# Shaping a nanobody against an ester cyclase

A tryptophan on a helix is the landmark of this site on the ester cyclase from Streptacidiphilus pinicola. Arginines lie nearby in the helical part of the site, while the strands present mostly nonpolar side chains. The binder was a 118-residue nanobody, numbered sequentially along its chain, as was the target. All structures and binding outcomes here came from prediction, not measurement.

Target sequence: MGRGRPLTVEPLRTAVRDGLWRANPDLHMDVEWIAAHGDRVSAWCYGSGTHSATWVLPPSVGGFAGQALAPTGRRWRSACAVTYRIADGRIVDVWGIWDWLDLLSQVGVVTIGPSA

Starting nanobody: EVQLVESGGGLVQPGGSLRLSCTASGMFVSLSDMGWYRQAPGNQRELAATIIVRVTIRYADSVKGRFTISRDKNTVYLQMNSLKPEDTAVYYCHLRIYFEPDFSLEYWGQGTQVTVSS

Predicted structure:
Amino acid sequence: MGRGRPLTVEPLRTAVRDGLWRANPDLHMDVEWIAAHGDRVSAWCYGSGTHSATWVLPPSVGGFAGQALAPTGRRWRSACAVTYRIADGRIVDVWGIWDWLDLLSQVGVVTIGPSA
Amino acid sequence: EVQLVESGGGLVQPGGSLRLSCTASGMFVSLSDMGWYRQAPGNQRELAATIIVRVTIRYADSVKGRFTISRDKNTVYLQMNSLKPEDTAVYYCHLRIYFEPDFSLEYWGQGTQVTVSS
Repeated sequence: MGRGRPLTVEPLRTAVRDGLWRANPDLHMDVEWIAAHGDRVSAWCYGSGTHSATWVLPPSVGGFAGQALAPTGRRWRSACAVTYRIADGRIVDVWGIWDWLDLLSQVGVVTIGPSA
Repeated sequence: EVQLVESGGGLVQPGGSLRLSCTASGMFVSLSDMGWYRQAPGNQRELAATIIVRVTIRYADSVKGRFTISRDKNTVYLQMNSLKPEDTAVYYCHLRIYFEPDFSLEYWGQGTQVTVSS
């Protein structure tokens, strides 16, 4: 799942397999609801896991991209939304957004400073 | 890890019915395509029916009108009616999770034998 337009396949495959799954081997996704309109299907989800191994953050995190996070041992649960477009009986586009601020705050690597 | 547990195969006479079920557990299984492929002796594995992201249903032409696929949460069912000897095959539960159109992970069940003969 990428942010906006997907990156090249190789960096994204690395981020999912070698990043998210490696760092959170107990990763679980709950679909709260899923809805279709025309050729699109959208789901509101929550992901959860325990940050138990080094996590190399993907480009979709923005300013933290490529940062390696030592395992914190902390459990997290954060929201995500995924949209699929279907044409000719196959998925032809996928868009996703994760609540990275909430996730990273829960594992203790992000704090919000004073209001400017 | 993703695991798929299939059941419901067996031996039936032509014109009979069987209902297959497959339950998925593991990461991302709730946001998956689930379906059934089949492989007859000497043939390649082929699609029978699938539900794409819980919504869009596809059938192989050879089973349309006779097979009905449905899904409840992480369990997919295949109701097979008016079975013919040509439907004899090992039926495999299939699960696919898309992260991008050209990046997906797929998983297969162990297979369940369906035999249609008198």

In the starting model, the binder's CDR1 loop lay against target Trp21 and the stretch from Pro25 to Val31. CDR2 covered strand residues including Ile34, Val41 and Tyr84, and CDR3 reached from Ile91 to the helical region. A script chose the swaps, applying each set to the best design so far.

## 1. Met27Lys/Thr56Ile

Met27Lys/Thr56Ile appeared inconsequential for predicted binding. In CDR1, Lys27 kept methionine's contacts with target Trp21, Pro25 and Leu27 and added a hydrogen bond to the Pro25 backbone. In CDR2, Thr56 had only grazed target Ile86, and isoleucine merely brushed it and Val41. Lysine's long carbon chain probably stood in for methionine. Neither swap was kept.

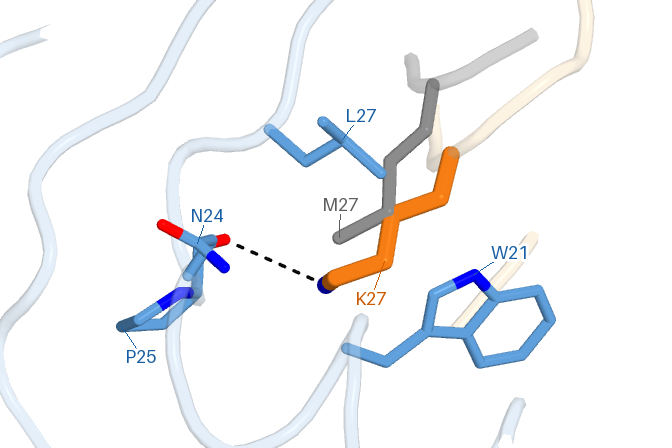
Met27Lys is shown with the old side chain in gray, the new one in orange, and target Trp21, Asn24, Pro25 and Leu27 in blue. Each close-up shows one of several predicted models, with close polar atoms joined by dashes; the description keeps to bonds found in a majority of the models.

## 2. Val53Met/Pro101Met

For Val53Met/Pro101Met, the computed result was a large loss of binding relative to the starting design. Val53 in CDR2 had rested against target Val41 and Tyr84, and Pro101 in CDR3 against Val92 and Asp93. The variant could not be placed reliably. Flexible methionines may have suited these compact positions poorly, though their effects were not separated.

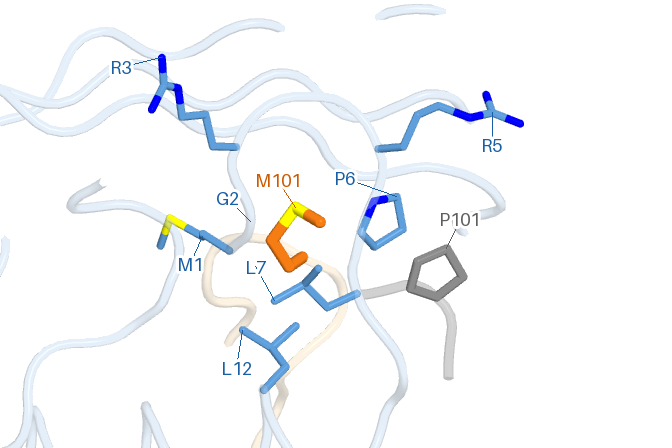
Pro101Met is overlaid on the earlier pose, near target Arg5, Pro6, Leu7 and Leu12.

## 3. Leu31Phe

With Leu31Phe, the modelled association with the target seemed to deteriorate. Leu31 in CDR1 had touched target Val31 and Cys45, and the variant's position was uncertain. Since phenylalanine is also hydrophobic, the likelier problem was its larger, flatter shape.

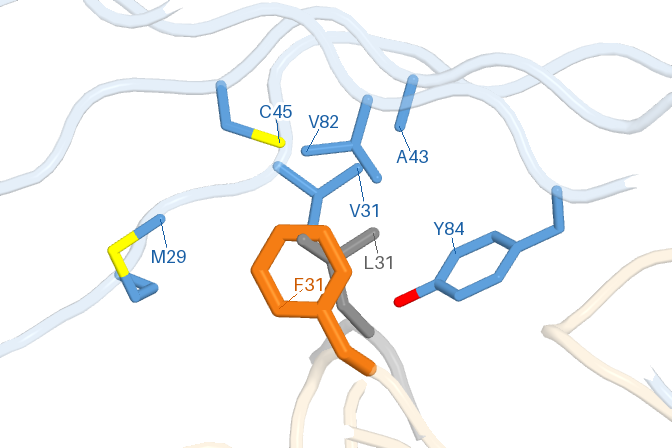
Leu31Phe is shown among target Met29, Val31, Ala43, Cys45, Val82 and Tyr84.

## 4. Leu31Tyr

When it came to Leu31Tyr, predicted binding got much worse. No dependable arrangement of the complex emerged. Tyrosine would bring both a bulky ring and a hydroxyl to leucine's nonpolar spot beside target Val31 and Cys45, and burying that hydroxyl may have added to the cost.

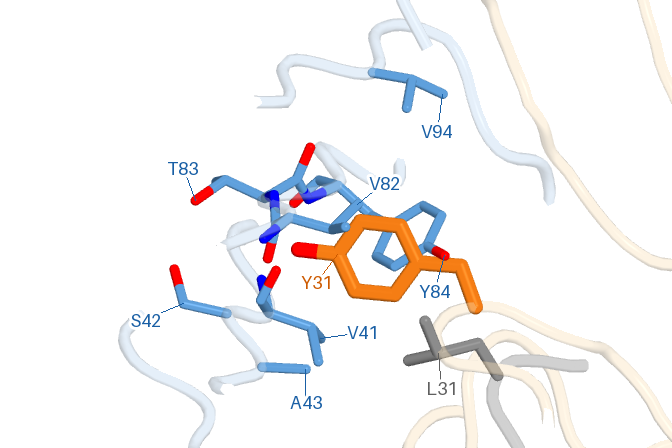
Leu31Tyr is overlaid on the earlier pose, near target Val41, Ala43, Val82 and Tyr84.

## 5. Phe99Arg

In terms of predicted binding, Phe99Arg was a step backward from the starting design. Phe99 in CDR3 had leaned on target Val16. The variant's placement was unresolved, but an arginine would plausibly lose that hydrophobic contact and bring positive charge close to target Arg13 and Arg17.

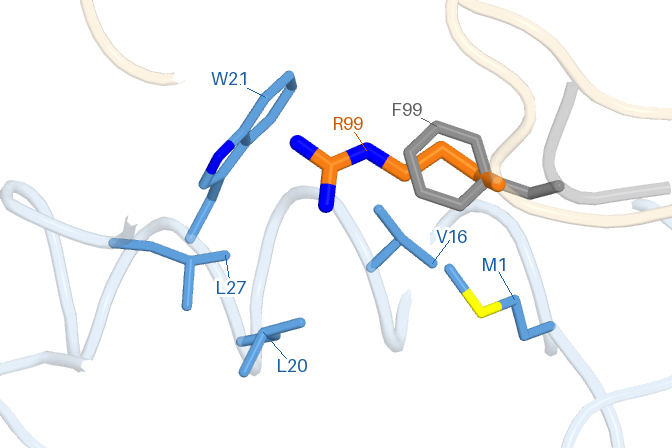
Phe99Arg is superimposed on the earlier pose, with target Val16, Leu20, Trp21 and Leu27.

## 6. Ser30Arg/Phe103Ile

Relative to the starting design, Ser30Arg/Phe103Ile made the computed interaction much weaker. Ser30 in CDR1 had hydrogen-bonded to the backbone of target Met29, while Phe103 in CDR3 had lain against Arg13 and Val16. Without a trustworthy model of the variant, the loss could not be traced to either swap.

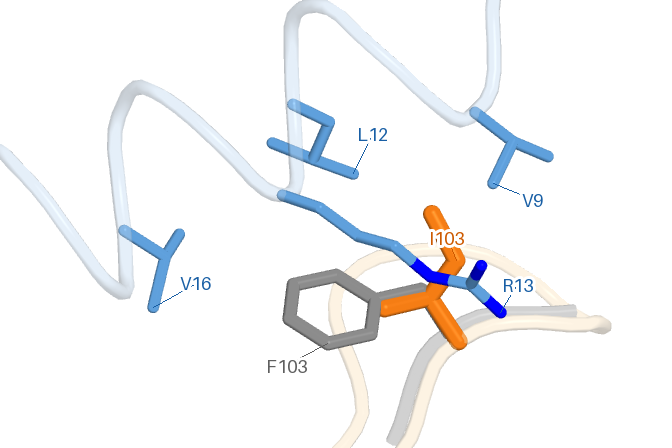
Phe103Ile is shown beside target Val9, Leu12, Arg13 and Val16.

## 7. Phe28Asp/Pro101Tyr

Phe28Asp/Pro101Tyr appeared highly detrimental to predicted binding, and the variant found no clear placement. Phe28 in CDR1 had nestled among target Trp21, Leu27 and Met29, an unwelcoming setting for a carboxylate. Tyrosine at 101 replaced a small, rigid residue beside target Val92 and Asp93. Either swap could have been responsible, and the starting sequence remained the best design so far.

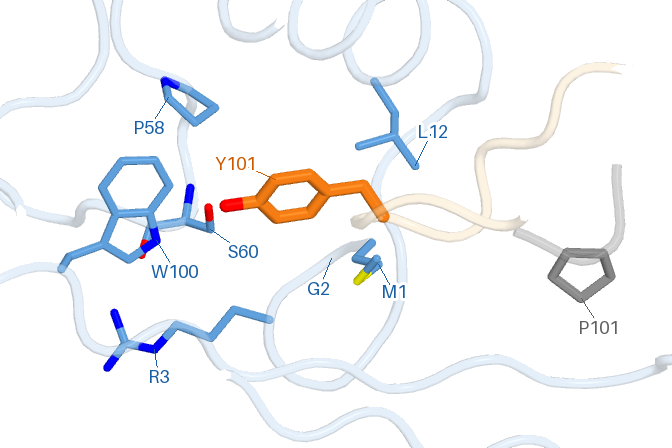
Pro101Tyr is overlaid on the earlier pose, near target Arg3, Leu12, Pro58 and Trp100.

## 8. Phe103Asp

For Phe103Asp, the computed result was a large gain in binding over the starting design. The phenyl ring had lain against target Arg13 and Val16, whereas aspartate formed a salt bridge with Arg17. Binder Phe99 also gained contact with Arg17, and binder Val53 with target Ile91. This positively charged stretch apparently preferred an opposite charge to a hydrophobic cover. Asp103 was carried forward.

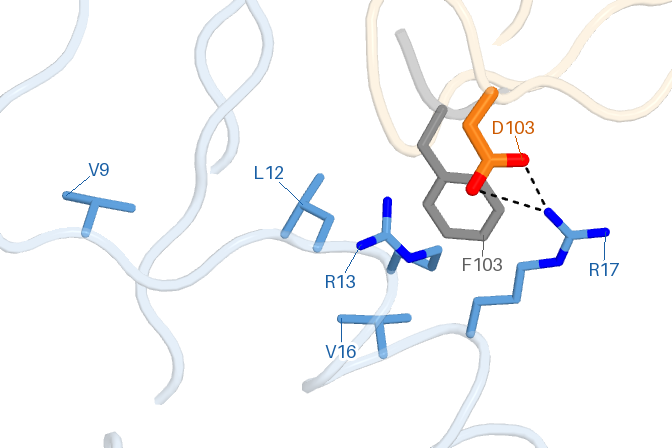
Phe103Asp is shown with target Val9, Leu12, Arg13, Val16 and Arg17.

## 9. Met27Val/Ser30Asp

With Met27Val/Ser30Asp, the modelled association seemed to improve. In the best design so far, Met27 had touched only target Trp21, and valine reached Leu27 as well. Position 30 exchanged its hydrogen bond to the target Met29 backbone for contact with Val31. CDR1 may have settled more snugly, but neither swap could be credited alone. Both were kept.

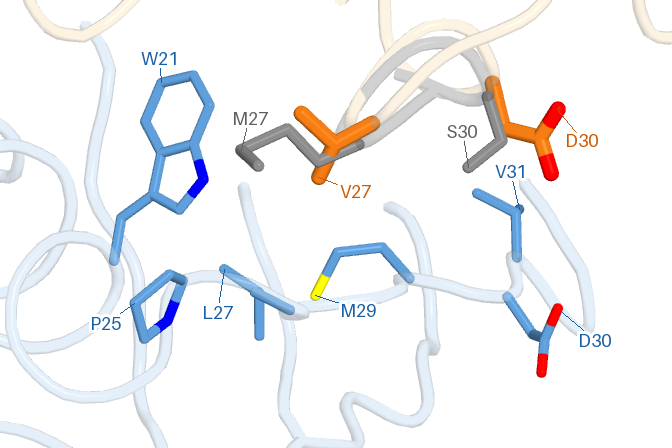
Met27Val/Ser30Asp is shown against target Trp21, Leu27, Met29, Asp30 and Val31.

## 10. Glu100Met/Asp103Glu

As for Glu100Met/Asp103Glu, predicted binding got far worse. Glu100 in CDR3 had made a salt bridge with target Arg5 and a hydrogen bond to the Leu12 backbone. Methionine made neither and simply rested on Leu12 and Arg13. Glu103 preserved aspartate's salt bridges, by then to both target Arg13 and Arg17, but fitted less closely against Arg13. The lost charge at 100 was the likelier cause, although it was not tested alone.

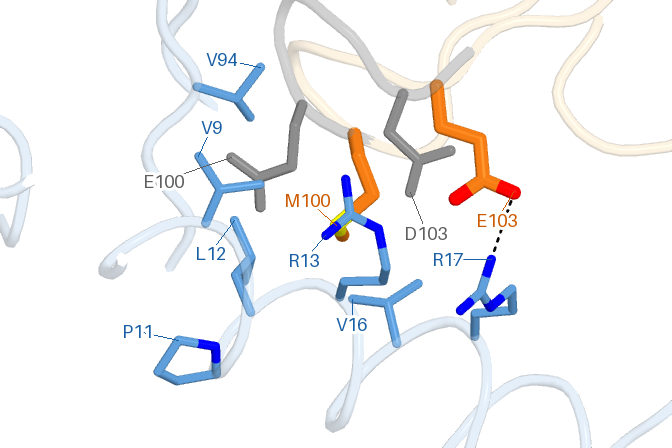
Glu100Met/Asp103Glu is shown near target Pro11, Leu12, Arg13 and Arg17.

## 11. Val53Tyr

In terms of computed binding, Val53Tyr was a long step backward from the best design so far. Valine had fitted among target Val41, Tyr84 and Ile91. Tyrosine kept the last two but lost Val41 despite its greater size. This suggested a space suited to a small branched residue, consistent with the earlier design containing Met53.

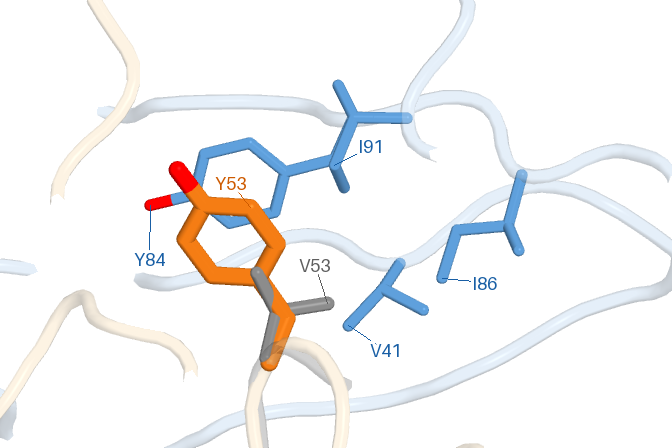
Val53Tyr is shown among target Val41, Tyr84, Ile86 and Ile91.

## 12. Tyr98Phe/Phe99Asn

Relative to the best design so far, Tyr98Phe/Phe99Asn made the predicted interaction far weaker. The two CDR3 positions effectively traded partners. Residue 98 left target Ile91 for Val16, Arg17 and Trp21, while residue 99 left the helical patch to hydrogen-bond with Arg90 and the Gly89 backbone. Binder Glu100 lost its salt bridge to Arg5, and Pro101 its contact with Asp93. The loop may have rearranged to keep a ring on that patch, at its neighbours' expense.

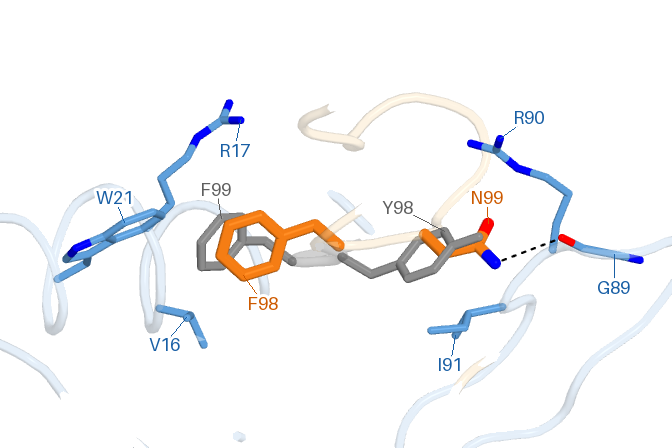
Tyr98Phe/Phe99Asn is shown with the old binder overlaid on the new pose, near target Val16, Arg17, Trp21, Gly89, Arg90 and Ile91.

## 13. Phe99Trp

Phe99Trp appeared to make little difference to predicted binding. Tryptophan retained target Leu12, Arg13 and Arg17 and exchanged Trp21 for Val16. Elsewhere, binder Glu100 lost its hydrogen bond to Leu12, Asp103 its close fit against Arg13, and Leu105 its contact with Trp21. The larger ring seemed tolerated, with any benefit perhaps offset by these losses. Phe99 stayed.

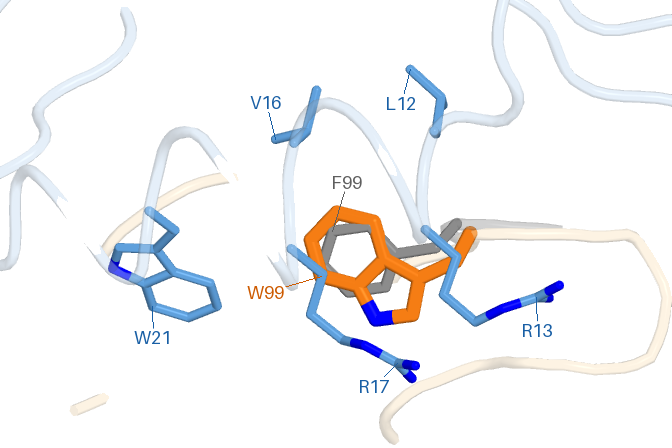
Phe99Trp is shown against target Leu12, Arg13, Val16, Arg17 and Trp21.

## 14. Val29Ser/Val55Tyr

For Val29Ser/Val55Tyr, the computed result was a gain in binding over the best design so far. In CDR2, Tyr55 kept valine's contacts with target Ala36 and Val41 and extended to Ile34. In CDR1, Val29 had lacked a steady partner, and serine only skimmed target His28 and Met29.

The neighbouring residues changed more. Binder Phe28 and Asp30 gained backbone-to-backbone hydrogen bonds with target Met29, and Asp30 also bonded to His28. In exchange, binder Val27 left Trp21 and Leu27, and Phe28 lost its packing against Met29. Backbone pairing, wider coverage by tyrosine, or both could explain the gain. Both swaps were carried forward.

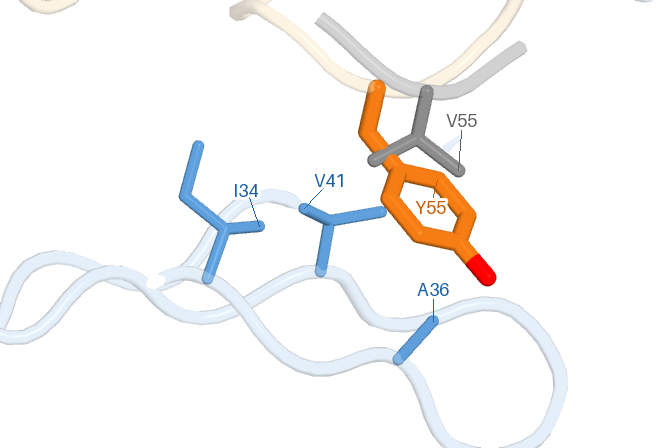
Val55Tyr is shown beside target Ile34, Ala36 and Val41.

## 15. Tyr55Phe/Phe99Glu

With Tyr55Phe/Phe99Glu, the modelled association seemed to deteriorate sharply, leaving no credible pose. The first swap removed only a hydroxyl. The second removed a ring that had spanned target Leu12, Arg13, Val16, Arg17 and Trp21. That made Glu99 the stronger suspect, even with arginines nearby to complement its charge.

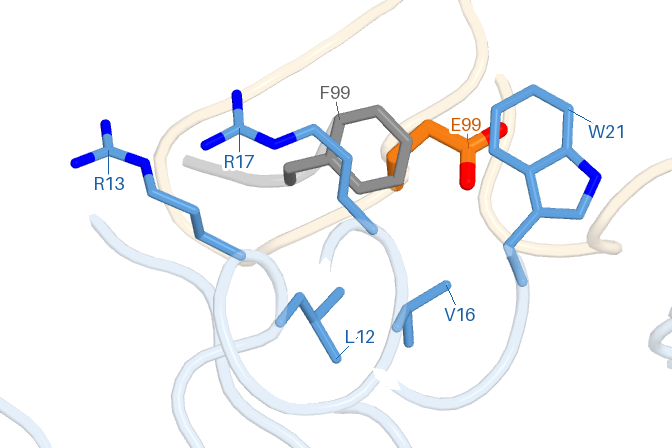
Phe99Glu is overlaid on the earlier pose, with target Leu12, Arg13, Val16, Arg17 and Trp21.

## 16. Asp30Pro/Leu31Ala

When it came to Asp30Pro/Leu31Ala, predicted binding got worse, and the binder shifted. Pro30 gave up the hydrogen bonds to target His28 and Met29, took over leucine's place against Val31, Ala43 and Val82, and made a backbone hydrogen bond to Tyr84. Ala31 touched target Tyr84 and Val94. Binder Val27 regained Trp21 and Leu27, but Phe28 left them and Val16 for Val31. The new arrangement apparently did not repay what was lost.

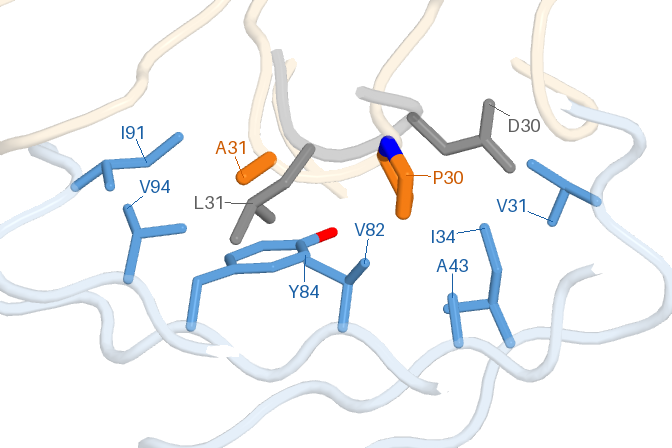
Asp30Pro/Leu31Ala is shown with the old binder overlaid on the new pose, near target Val31, Ala43, Val82, Tyr84 and Val94.

## 17. Ile52Thr/Arg58Lys

In terms of predicted binding, Ile52Thr/Arg58Lys was a major step backward from the best design so far. In CDR2, Ile52 had covered target Gly89 and Ile91, and Arg58 had hydrogen-bonded to the Gly89 backbone. The variant's contacts could not be established. Threonine offers less nonpolar surface and lysine fewer hydrogen-bonding options, so either might have loosened this edge.

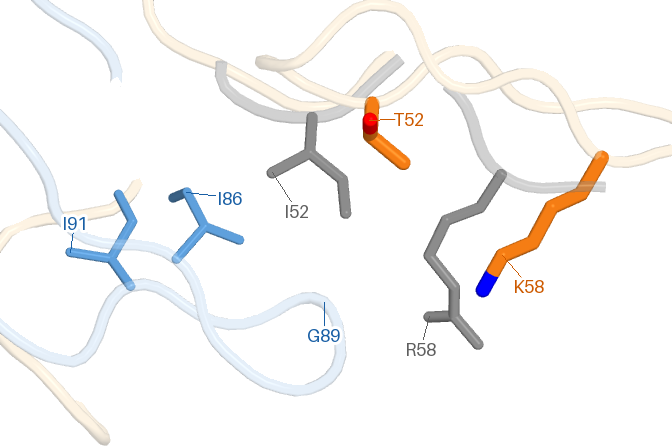
Ile52Thr/Arg58Lys is shown near target Ile86, Gly89 and Ile91.

## 18. Arg54Glu

Relative to the best design so far, Arg54Glu made the computed interaction much weaker, with no reliable placement. Arg54 in CDR2 had lain along target Val31 and Ile34 without a salt bridge, so its contacts did not fully explain the loss. A shorter side chain or an unfavorable negative charge may have contributed.

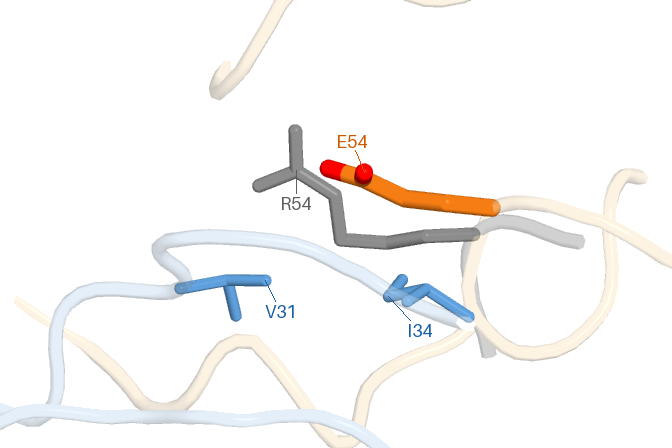
Arg54Glu is superimposed on the earlier pose, beside target Val31 and Ile34.

## The resulting nanobody

Design 14 was the best overall, with predicted binding far better than at the start and a confidently modelled interface. It carried Met27Val/Val29Ser/Ser30Asp/Val55Tyr/Phe103Asp.

Final nanobody: EVQLVESGGGLVQPGGSLRLSCTASGVFSDLSDMGWYRQAPGNQRELAATIIVRYTIRYADSVKGRFTISRDKNTVYLQMNSLKPEDTAVYYCHLRIYFEPDDSLEYWGQGTQVTVSS

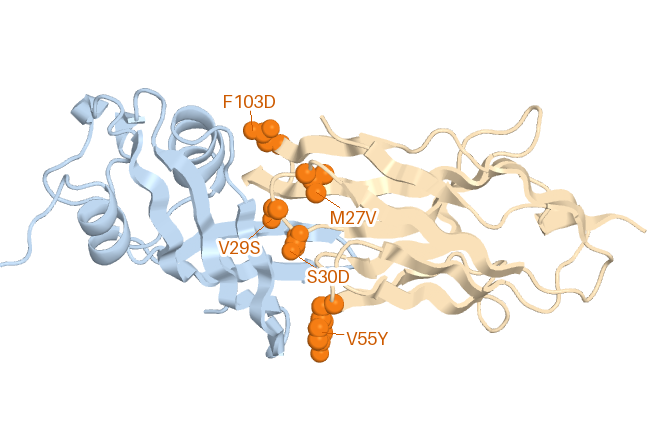
The whole final complex is shown with the target in pale blue, the binder in pale orange, and side chains that differ from the start as orange spheres.

## What this target wants from a binder

On the helical side, the predictions favored an aromatic ring accompanied by acids. Binder Asp103, the only swap to give a gain by itself, paired with target Arg13 and Arg17, while Glu100 paired with Arg5. Position 99 suited phenylalanine or tryptophan, and binder Phe28, Phe99 and Leu105 gathered around target Trp21.

On the strands, the predictions favored modestly sized aliphatic residues at binder Leu31 and Val53, along with Arg54 and, less certainly, Ile52, Arg58 and Pro101. Tyrosine at 55 and CDR1 backbone pairing with target Met29 were favored together.

The swaps to avoid were aromatic rings at 31 or 53, arginine at 99 and glutamate at 54. Paired swaps also argued, less directly, against other nonaromatic polar residues at 99, a charge at 28 and removal of the acid at 100.